Editing a nanobody against a PIN domain from Moraxella equi

The nanobody covered a largely helical surface of its target, a PIN domain from Moraxella equi. Aromatic and aliphatic side chains formed the middle of this patch, with charged residues around the rim. All structures here were computed rather than measured, and each change in binding reflects how a predictive model judged the variant's interface.

Target sequence: MMASYLLDTHTLLWWWVCPSSLSANARAQIANKDNQIFISLINLWELGIKYQKGKLPIAQKAVEWFEILAKEDGFVILSTKLIHARTASSYQQAHSDPFDRMLVAQAECERLILSRPYQTLLTKQKTILVQCKL

Starting nanobody: QVQLQESGGGLVQAGGSLRLSCAASGTINSDYAVGWYRQAPGKERELVAGIFSEVKIPYADSVKSRFTISRDNAKNTVYLQMNSLKPEDTAVYYCAAFDLLEPGKDYWGQGTQVTVSS

A model of the two together, with the target as the first chain:
Amino acid sequence: MMASYLLDTHTLLWWWVCPSSLSANARAQIANKDNQIFISLINLWELGIKYQKGKLPIAQKAVEWFEILAKEDGFVILSTKLIHARTASSYQQAHSDPFDRMLVAQAECERLILSRPYQTLLTKQKTILVQCKL
Amino acid sequence: QVQLQESGGGLVQAGGSLRLSCAASGTINSDYAVGWYRQAPGKERELVAGIFSEVKIPYADSVKSRFTISRDNAKNTVYLQMNSLKPEDTAVYYCAAFDLLEPGKDYWGQGTQVTVSS
């Protein structure tokens, strides 16, 4: 049985840099060869912006090697379509992160399960980076 | 500071093998991504193989299954095993190390020539 996931940017980065920092369930879902894993040009854009702002130094090689890393993992890279942008612009939450809005819209339009850490896991990112020497 | 020195290049007939080595003067550990790049005359430098993390080892399509990158942290050395060489593999091969924690701290070797004769 194949399930289709779209990875959010933090999940994708941790999968490439430090998979042990993901929950066991997330790792199992991404590693399961019966699942089809999608990633997005929006992930690439978010990584690049955060690297340029000095907020995410580790993203440099994830951006440079994005396509080849995706190929090695067998991930499908989603392009941005008109319907994705139109859908993202229609959401009522004016204060949500524009990268997040686009990823949610892509997942909705393409009928994918958006894989993202729970909010508590996001607050632990600094601790996880130290543990993986990142 | 990390200094990188490649060795093992040379002339080889098509179908042959070479093993490139990249010795580092400073410690290159899991805080560094490492890679081999190549640049043929008139072409842009391209990634051949990299080690991004313990589990992510990307290869260019043109070398997949023929080349193997590895690292020996005890010896501070990165290797590129090149098998079934083709004339199209002719290039200067560069070893690189990239500090994942401090952007702009990229270290490059001087390059080693690999020439594959038909």

Residues are numbered sequentially along each chain, not by an antibody scheme. In the starting design, the binder's F52 in CDR2 lay against target W16, V17, K61, A62, W65 and L69. Framework residues Y37 and L47 also met target W65, while CDR3 reached target P57, I58 and K61. At the rim, binder K56 and K64 formed salt bridges with target D73 and E72. Each step was built on the current lead, initially this design.

With A33W/S53V/P58R in place, predicted binding was weaker than for the current lead, and the edits were dropped. Binder A33 in CDR1 had rested on target W65. In CDR2, S53 had hydrogen-bonded to the backbone of target W16, and P58 had packed against target W65, I68 and L69. The variant could not be placed reliably. Added bulk, a lost hydroxyl or a charge on a nonpolar surface could each have been responsible.

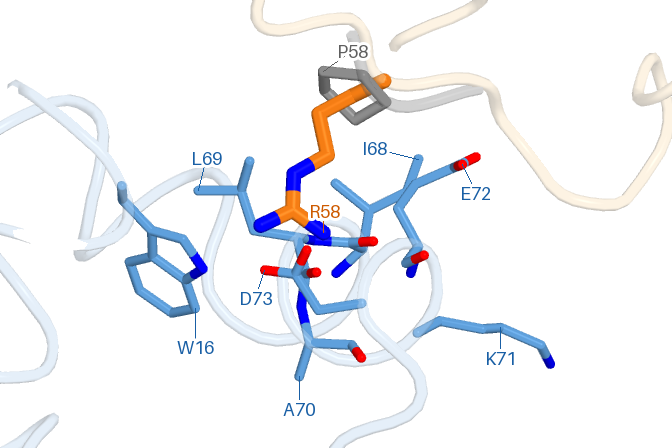
P58R overlaid on the earlier pose near target I68, L69 and E72, with the old side chain gray, the new one orange and target residues blue. In every panel, a dashed line is a polar contact in that particular model; the text counts only contacts that most of the models share.

The L100I variant showed improved predicted binding and became the current lead. In CDR3, leucine had touched target I58 and K61, whereas isoleucine packed only on I58. Binder D106 gained a salt bridge to target K61, and binder P103 left target Y51. Isoleucine branches closer to the backbone, so it may have kept the hydrophobic contact while leaving the lysine freer to pair.

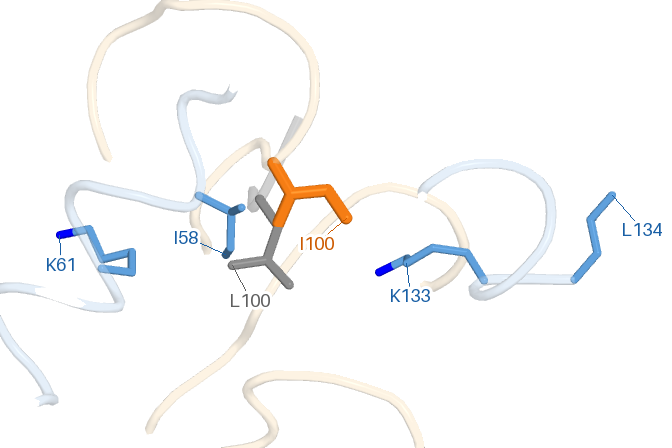
L100I with target I58, K61, K133 and L134.

Adding G35R was predicted to make binding much weaker, and it was discarded. This CDR1 glycine had only grazed target W65, and the arginine variant had no dependable pose. A glycine with little contact can still matter, since there may have been no room beside the tryptophan for a long, charged side chain.

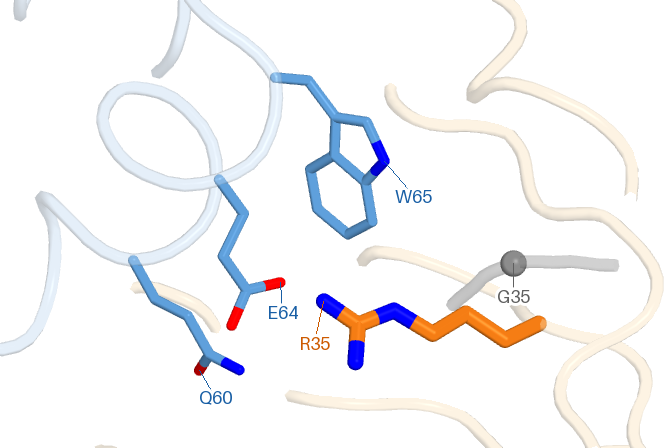
G35R with target Q60, E64 and W65.

With F98L in place, modelled binding was far weaker than for the current lead, which was retained. F98 in CDR3 had packed against target K61 and W65, and with leucine no convincing complex emerged. Both side chains are hydrophobic, so the loss suggested a need for the size or flat face of the aromatic ring.

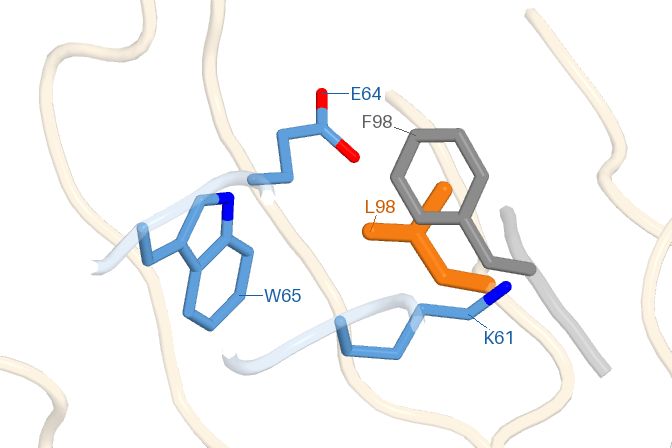
F98L with target K61, E64 and W65.

The S53T/F98K/I100L variant showed sharply reduced predicted binding and was set aside. It altered the serine bonded to target W16, undid the isoleucine on target I58, and replaced the ring beside target K61 and W65 with a positive charge. Its placement was uncertain. Losing F98 again was a plausible cause, although the three effects could not be separated.

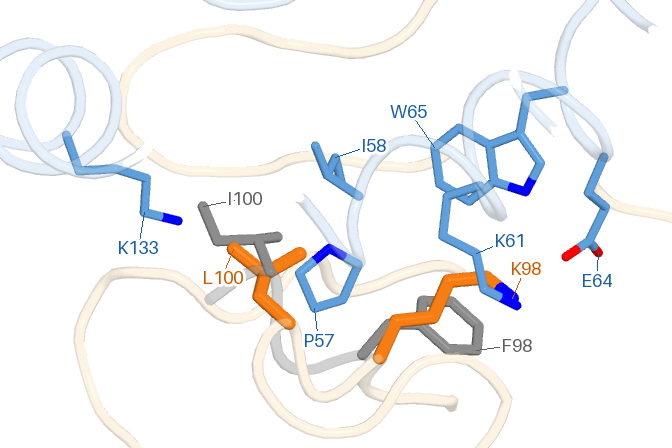
I100L and F98K overlaid on the earlier pose, near target I58, K61 and W65.

Adding F52P/Y59L/I100L was expected to weaken binding greatly, so the lead stayed. Binder F52 had spanned the hydrophobic middle of the site, by now including target I58. Binder Y59 had only brushed target I68 and E72, and I100 had packed on I58. No reliable pose was found. Proline could hardly cover the same area as phenylalanine and also constrains the backbone, but it was not tested alone.

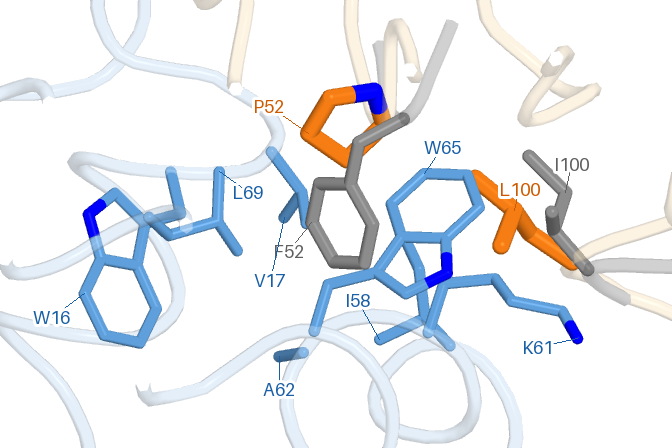
F52P and I100L with target W16, V17, I58, W65 and L69.

With Y32Q/F52Y/I100R in place, computed binding was weaker, and the edits were not kept. The nanobody adopted a different pose. Its Y52 lay on target I68, L69 and E72, while its R100 had left target I58 to pack on L69 and pair with D73. Binder position 32 made no steady contact before or after. The added hydroxyl and charge may have suited the rim better than their original nonpolar surroundings.

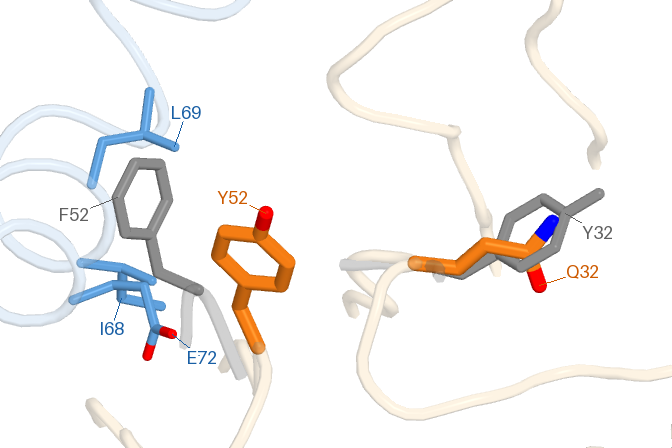
F52Y and Y32Q, with the earlier binder overlaid on the variant's pose, near target I68, L69 and E72.

The V34A/G50S/F52W variant showed greatly reduced predicted binding and was rejected. Binder V34 in CDR1 and G50 in CDR2 had both been at the edge of contact with target W65, which F52 packed against directly. The variant gave no trustworthy pose. Enlarging both 50 and 52 might have crowded the tryptophan, while shrinking 34 might have loosened the nanobody's own core.

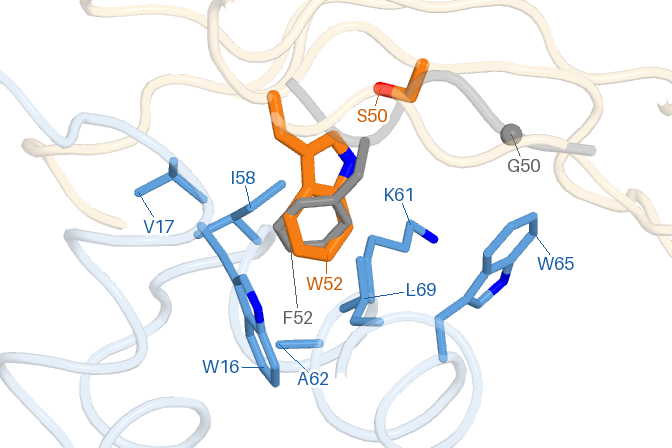
F52W and G50S with target W16, V17, W65 and L69.

Adding P58F was predicted to make little difference to binding, and proline stayed. The phenylalanine kept the contacts with target W65, I68 and L69 and also reached E72. Binder A33 gained packing on W65, while binder K56 lost target W15. The position evidently had room for a ring, but the wider contact brought no clear benefit.

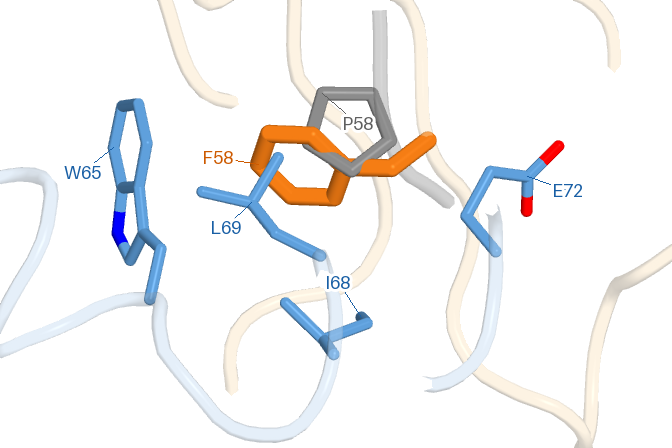
P58F with target W65, I68, L69 and E72.

With P58A in place, predicted binding was much stronger, and this variant became the current lead. Alanine gave up target W65 and packed on I68, L69 and E72. Binder K56 traded target W15 for L69, binder L101 reached target K126, and the salt bridge from binder D106 to target K61 was lost. Since phenylalanine had also removed the proline without helping, small size probably mattered, perhaps by letting CDR2 settle more closely against the helix.

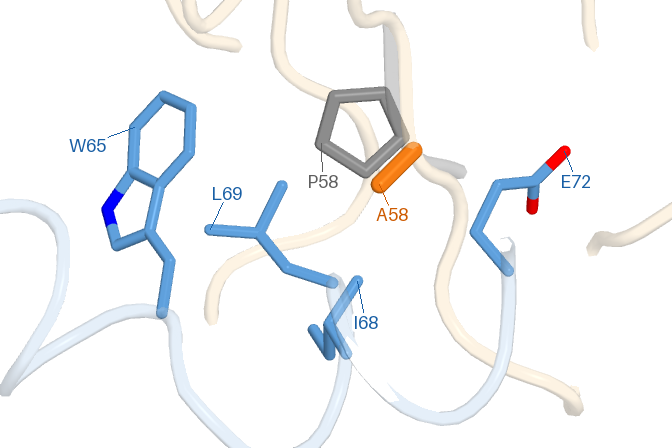
P58A with target W65, I68, L69 and E72.

The I51L/Y59F/P103L variant showed much poorer predicted binding and was dropped. Binder positions 51 and 59 in CDR2 stayed on the fringes of target W65 and of I68 and E72, respectively. In CDR3, leucine packed on target P57 as proline had. Binder S53 lost its packing on target V17, but so small a change did not explain so large a decline.

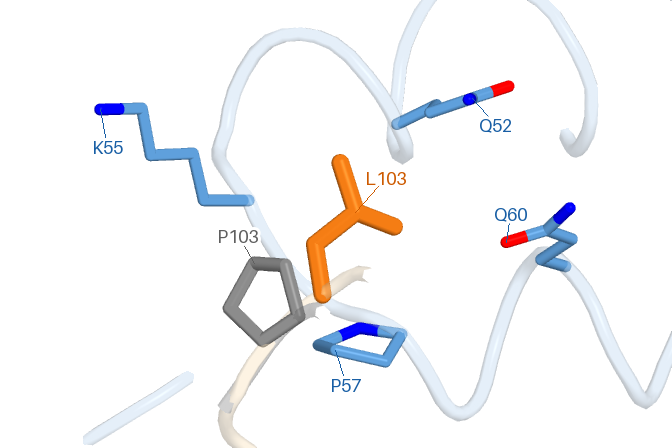
P103L with target Q52, K55, P57 and Q60.

Adding V55A was expected to make binding weaker, and valine was retained. Both side chains at this CDR2 position touched target P19. Binder K56 shifted from target L69 back to W15, and binder L101 lost target K126. Alanine presumably covered less of the proline ring, leaving this edge of the loop less well supported.

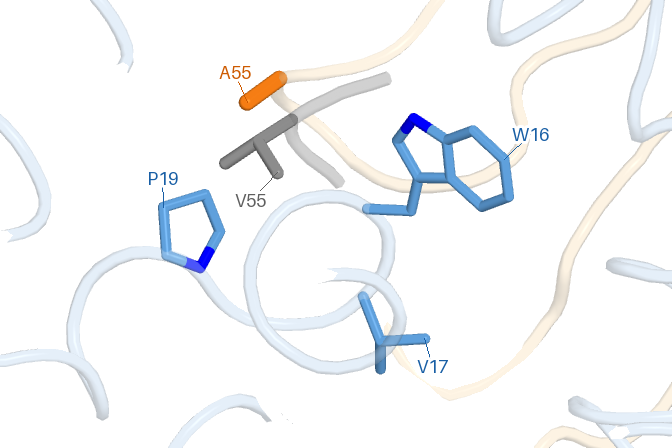
V55A with target W16, V17 and P19.

With G50S in place, modelled binding was far weaker than for the current lead, so glycine stayed. Serine packed against target W65, which glycine had scarcely reached. The new contact probably amounted to crowding, or put a hydroxyl where it had no good partner. This edit could have accounted for much of the earlier loss with V34A/G50S/F52W, leaving the effect of tryptophan at 52 unresolved.

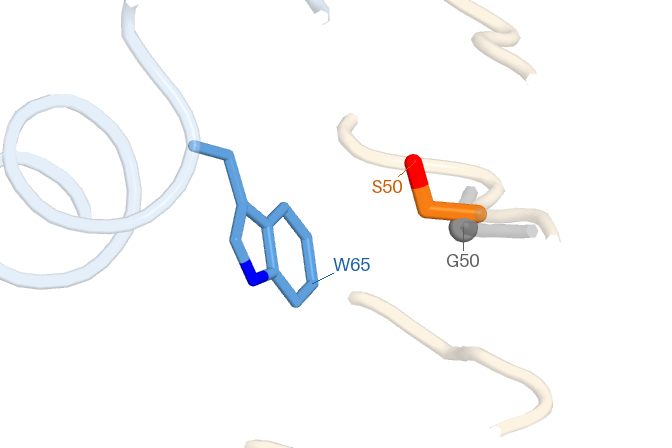
G50S with target W65.

The E102K variant showed essentially unchanged predicted binding and was not adopted. Either side chain at this CDR3 position only skimmed target P57. Binder D106 regained its salt bridge with target K61, while binder F52 lost target V17 and L101 lost target K126. Tolerance of a full charge reversal suggested that the side chain faced mostly solvent.

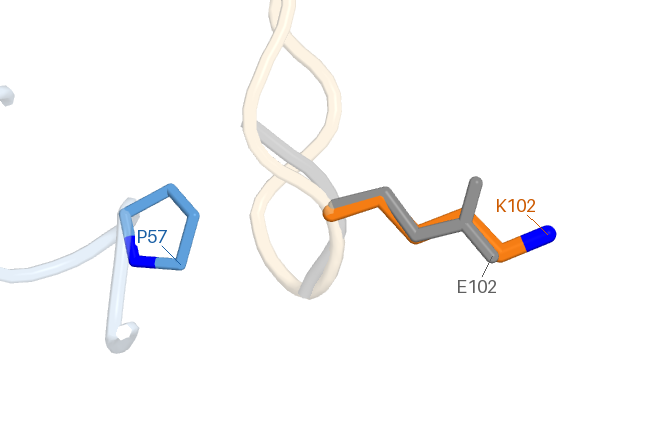
E102K with target P57.

Adding D106W was predicted to weaken binding severely, and it was discarded. In the current lead this CDR3 aspartate made only slight contact with target K61, though it had paired with that lysine in related designs. The tryptophan variant could not be positioned with confidence. A large, uncharged ring may have fitted poorly beside the charged rim or disturbed the base of the loop.

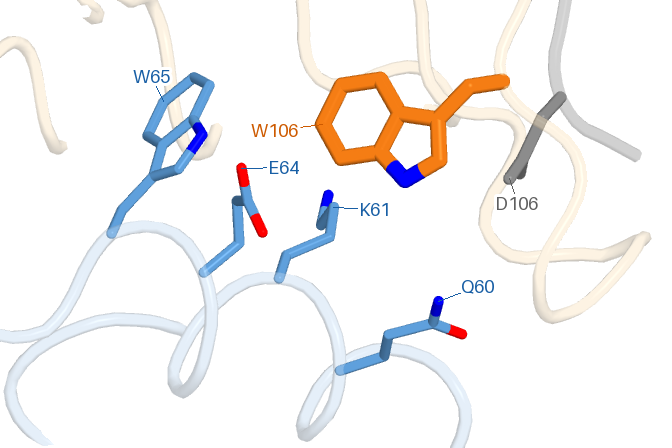
D106W with target Q60, K61, E64 and W65.

With A33V/G50R/F52L in place, computed binding was far weaker, and the lead was unchanged. Binder A33 had lightly touched target I58, G50 had lain just off target W65, and F52 had filled the middle of the patch. No credible pose resulted. Arginine seemed a likely burden where even serine had been costly, although the other edits may have contributed.

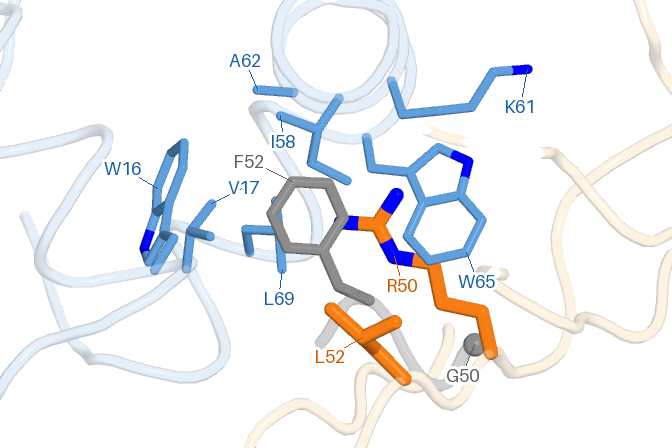
F52L and G50R overlaid on the earlier pose, near target W16, V17, W65 and L69.

The N29S/E102K/P103G variant showed improved predicted binding and became the current lead. Binder position 29 in CDR1 remained away from the target, K102 only skimmed target P57, and G103 gave up most of the proline's packing on P57. Binder F98 gained target P57 and Q60, and L101 moved from target K126 to L134, while I100 lost a backbone hydrogen bond to target I58. Glycine may have let CDR3 rearrange. E102K had been neutral alone, but neither of the other edits was isolated, so the gain belonged to the set.

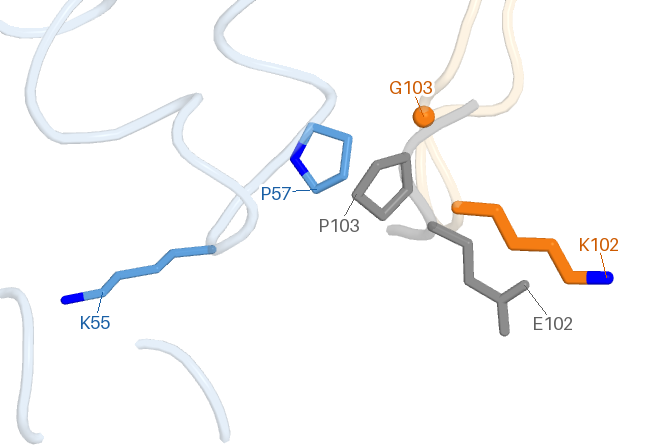
P103G and E102K with target K55 and P57.

Adding D106P was expected to make binding weaker, and aspartate was kept. In the current lead, binder D106 formed a salt bridge with target K61, despite lying near the like charge of target E64. Proline barely reached K61. Together with the tryptophan result, this suggested that a small acidic residue suited the position, though proline could also have strained the backbone.

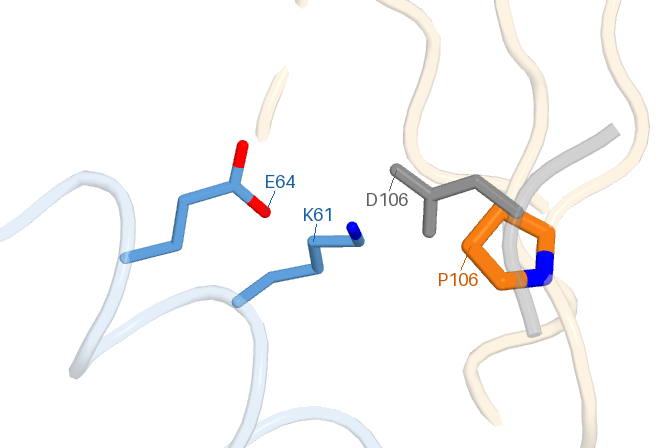
D106P with target K61 and E64.

The best design overall carried N29S/P58A/L100I/E102K/P103G. It had a confidently modelled interface and was predicted to bind much more strongly than the starting nanobody.

Final nanobody: QVQLQESGGGLVQAGGSLRLSCAASGTISSDYAVGWYRQAPGKERELVAGIFSEVKIAYADSVKSRFTISRDNAKNTVYLQMNSLKPEDTAVYYCAAFDILKGGKDYWGQGTQVTVSS

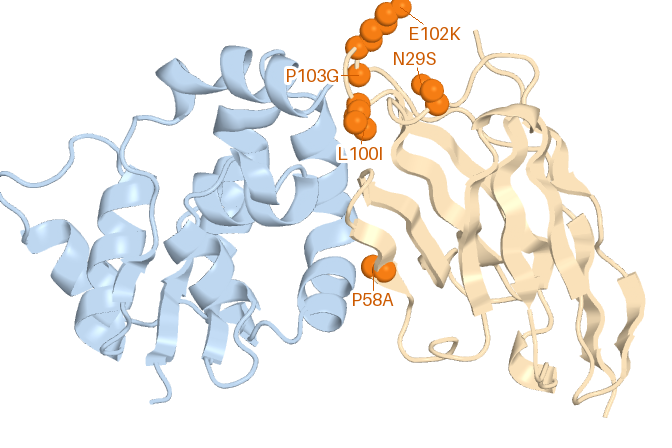
The whole final complex, with the target pale blue, the binder pale orange and side chains that differ from the start shown as orange spheres.

For this target, the predictions favor a close hydrophobic fit around its W65. Phenylalanine at binder 52 covered the middle of the patch, although it was never changed alone, and phenylalanine at 98 beside target K61 could not be replaced by leucine. The preferred aliphatic residues were alanine at binder 58 against target I68 and L69, valine at 55 on target P19, and isoleucine at 100 on target I58. Around these, the favored design kept hydrogen bonds from binder Y37 to target E64 and W65 and from binder S53 to the backbone of target W16. Binder K56, K64 and D106 paired with target D73, E72 and K61, respectively. Of these polar residues only D106 was probed by single edits.

The predictions also favor glycine at binder 35 and 50, next to target W65, and allow either charge at 102, with glycine at 103 supported only in combination. They argue against filling those spaces beside W65, removing the aromatic rings, or replacing the aspartate at 106 with a bulky or rigid residue.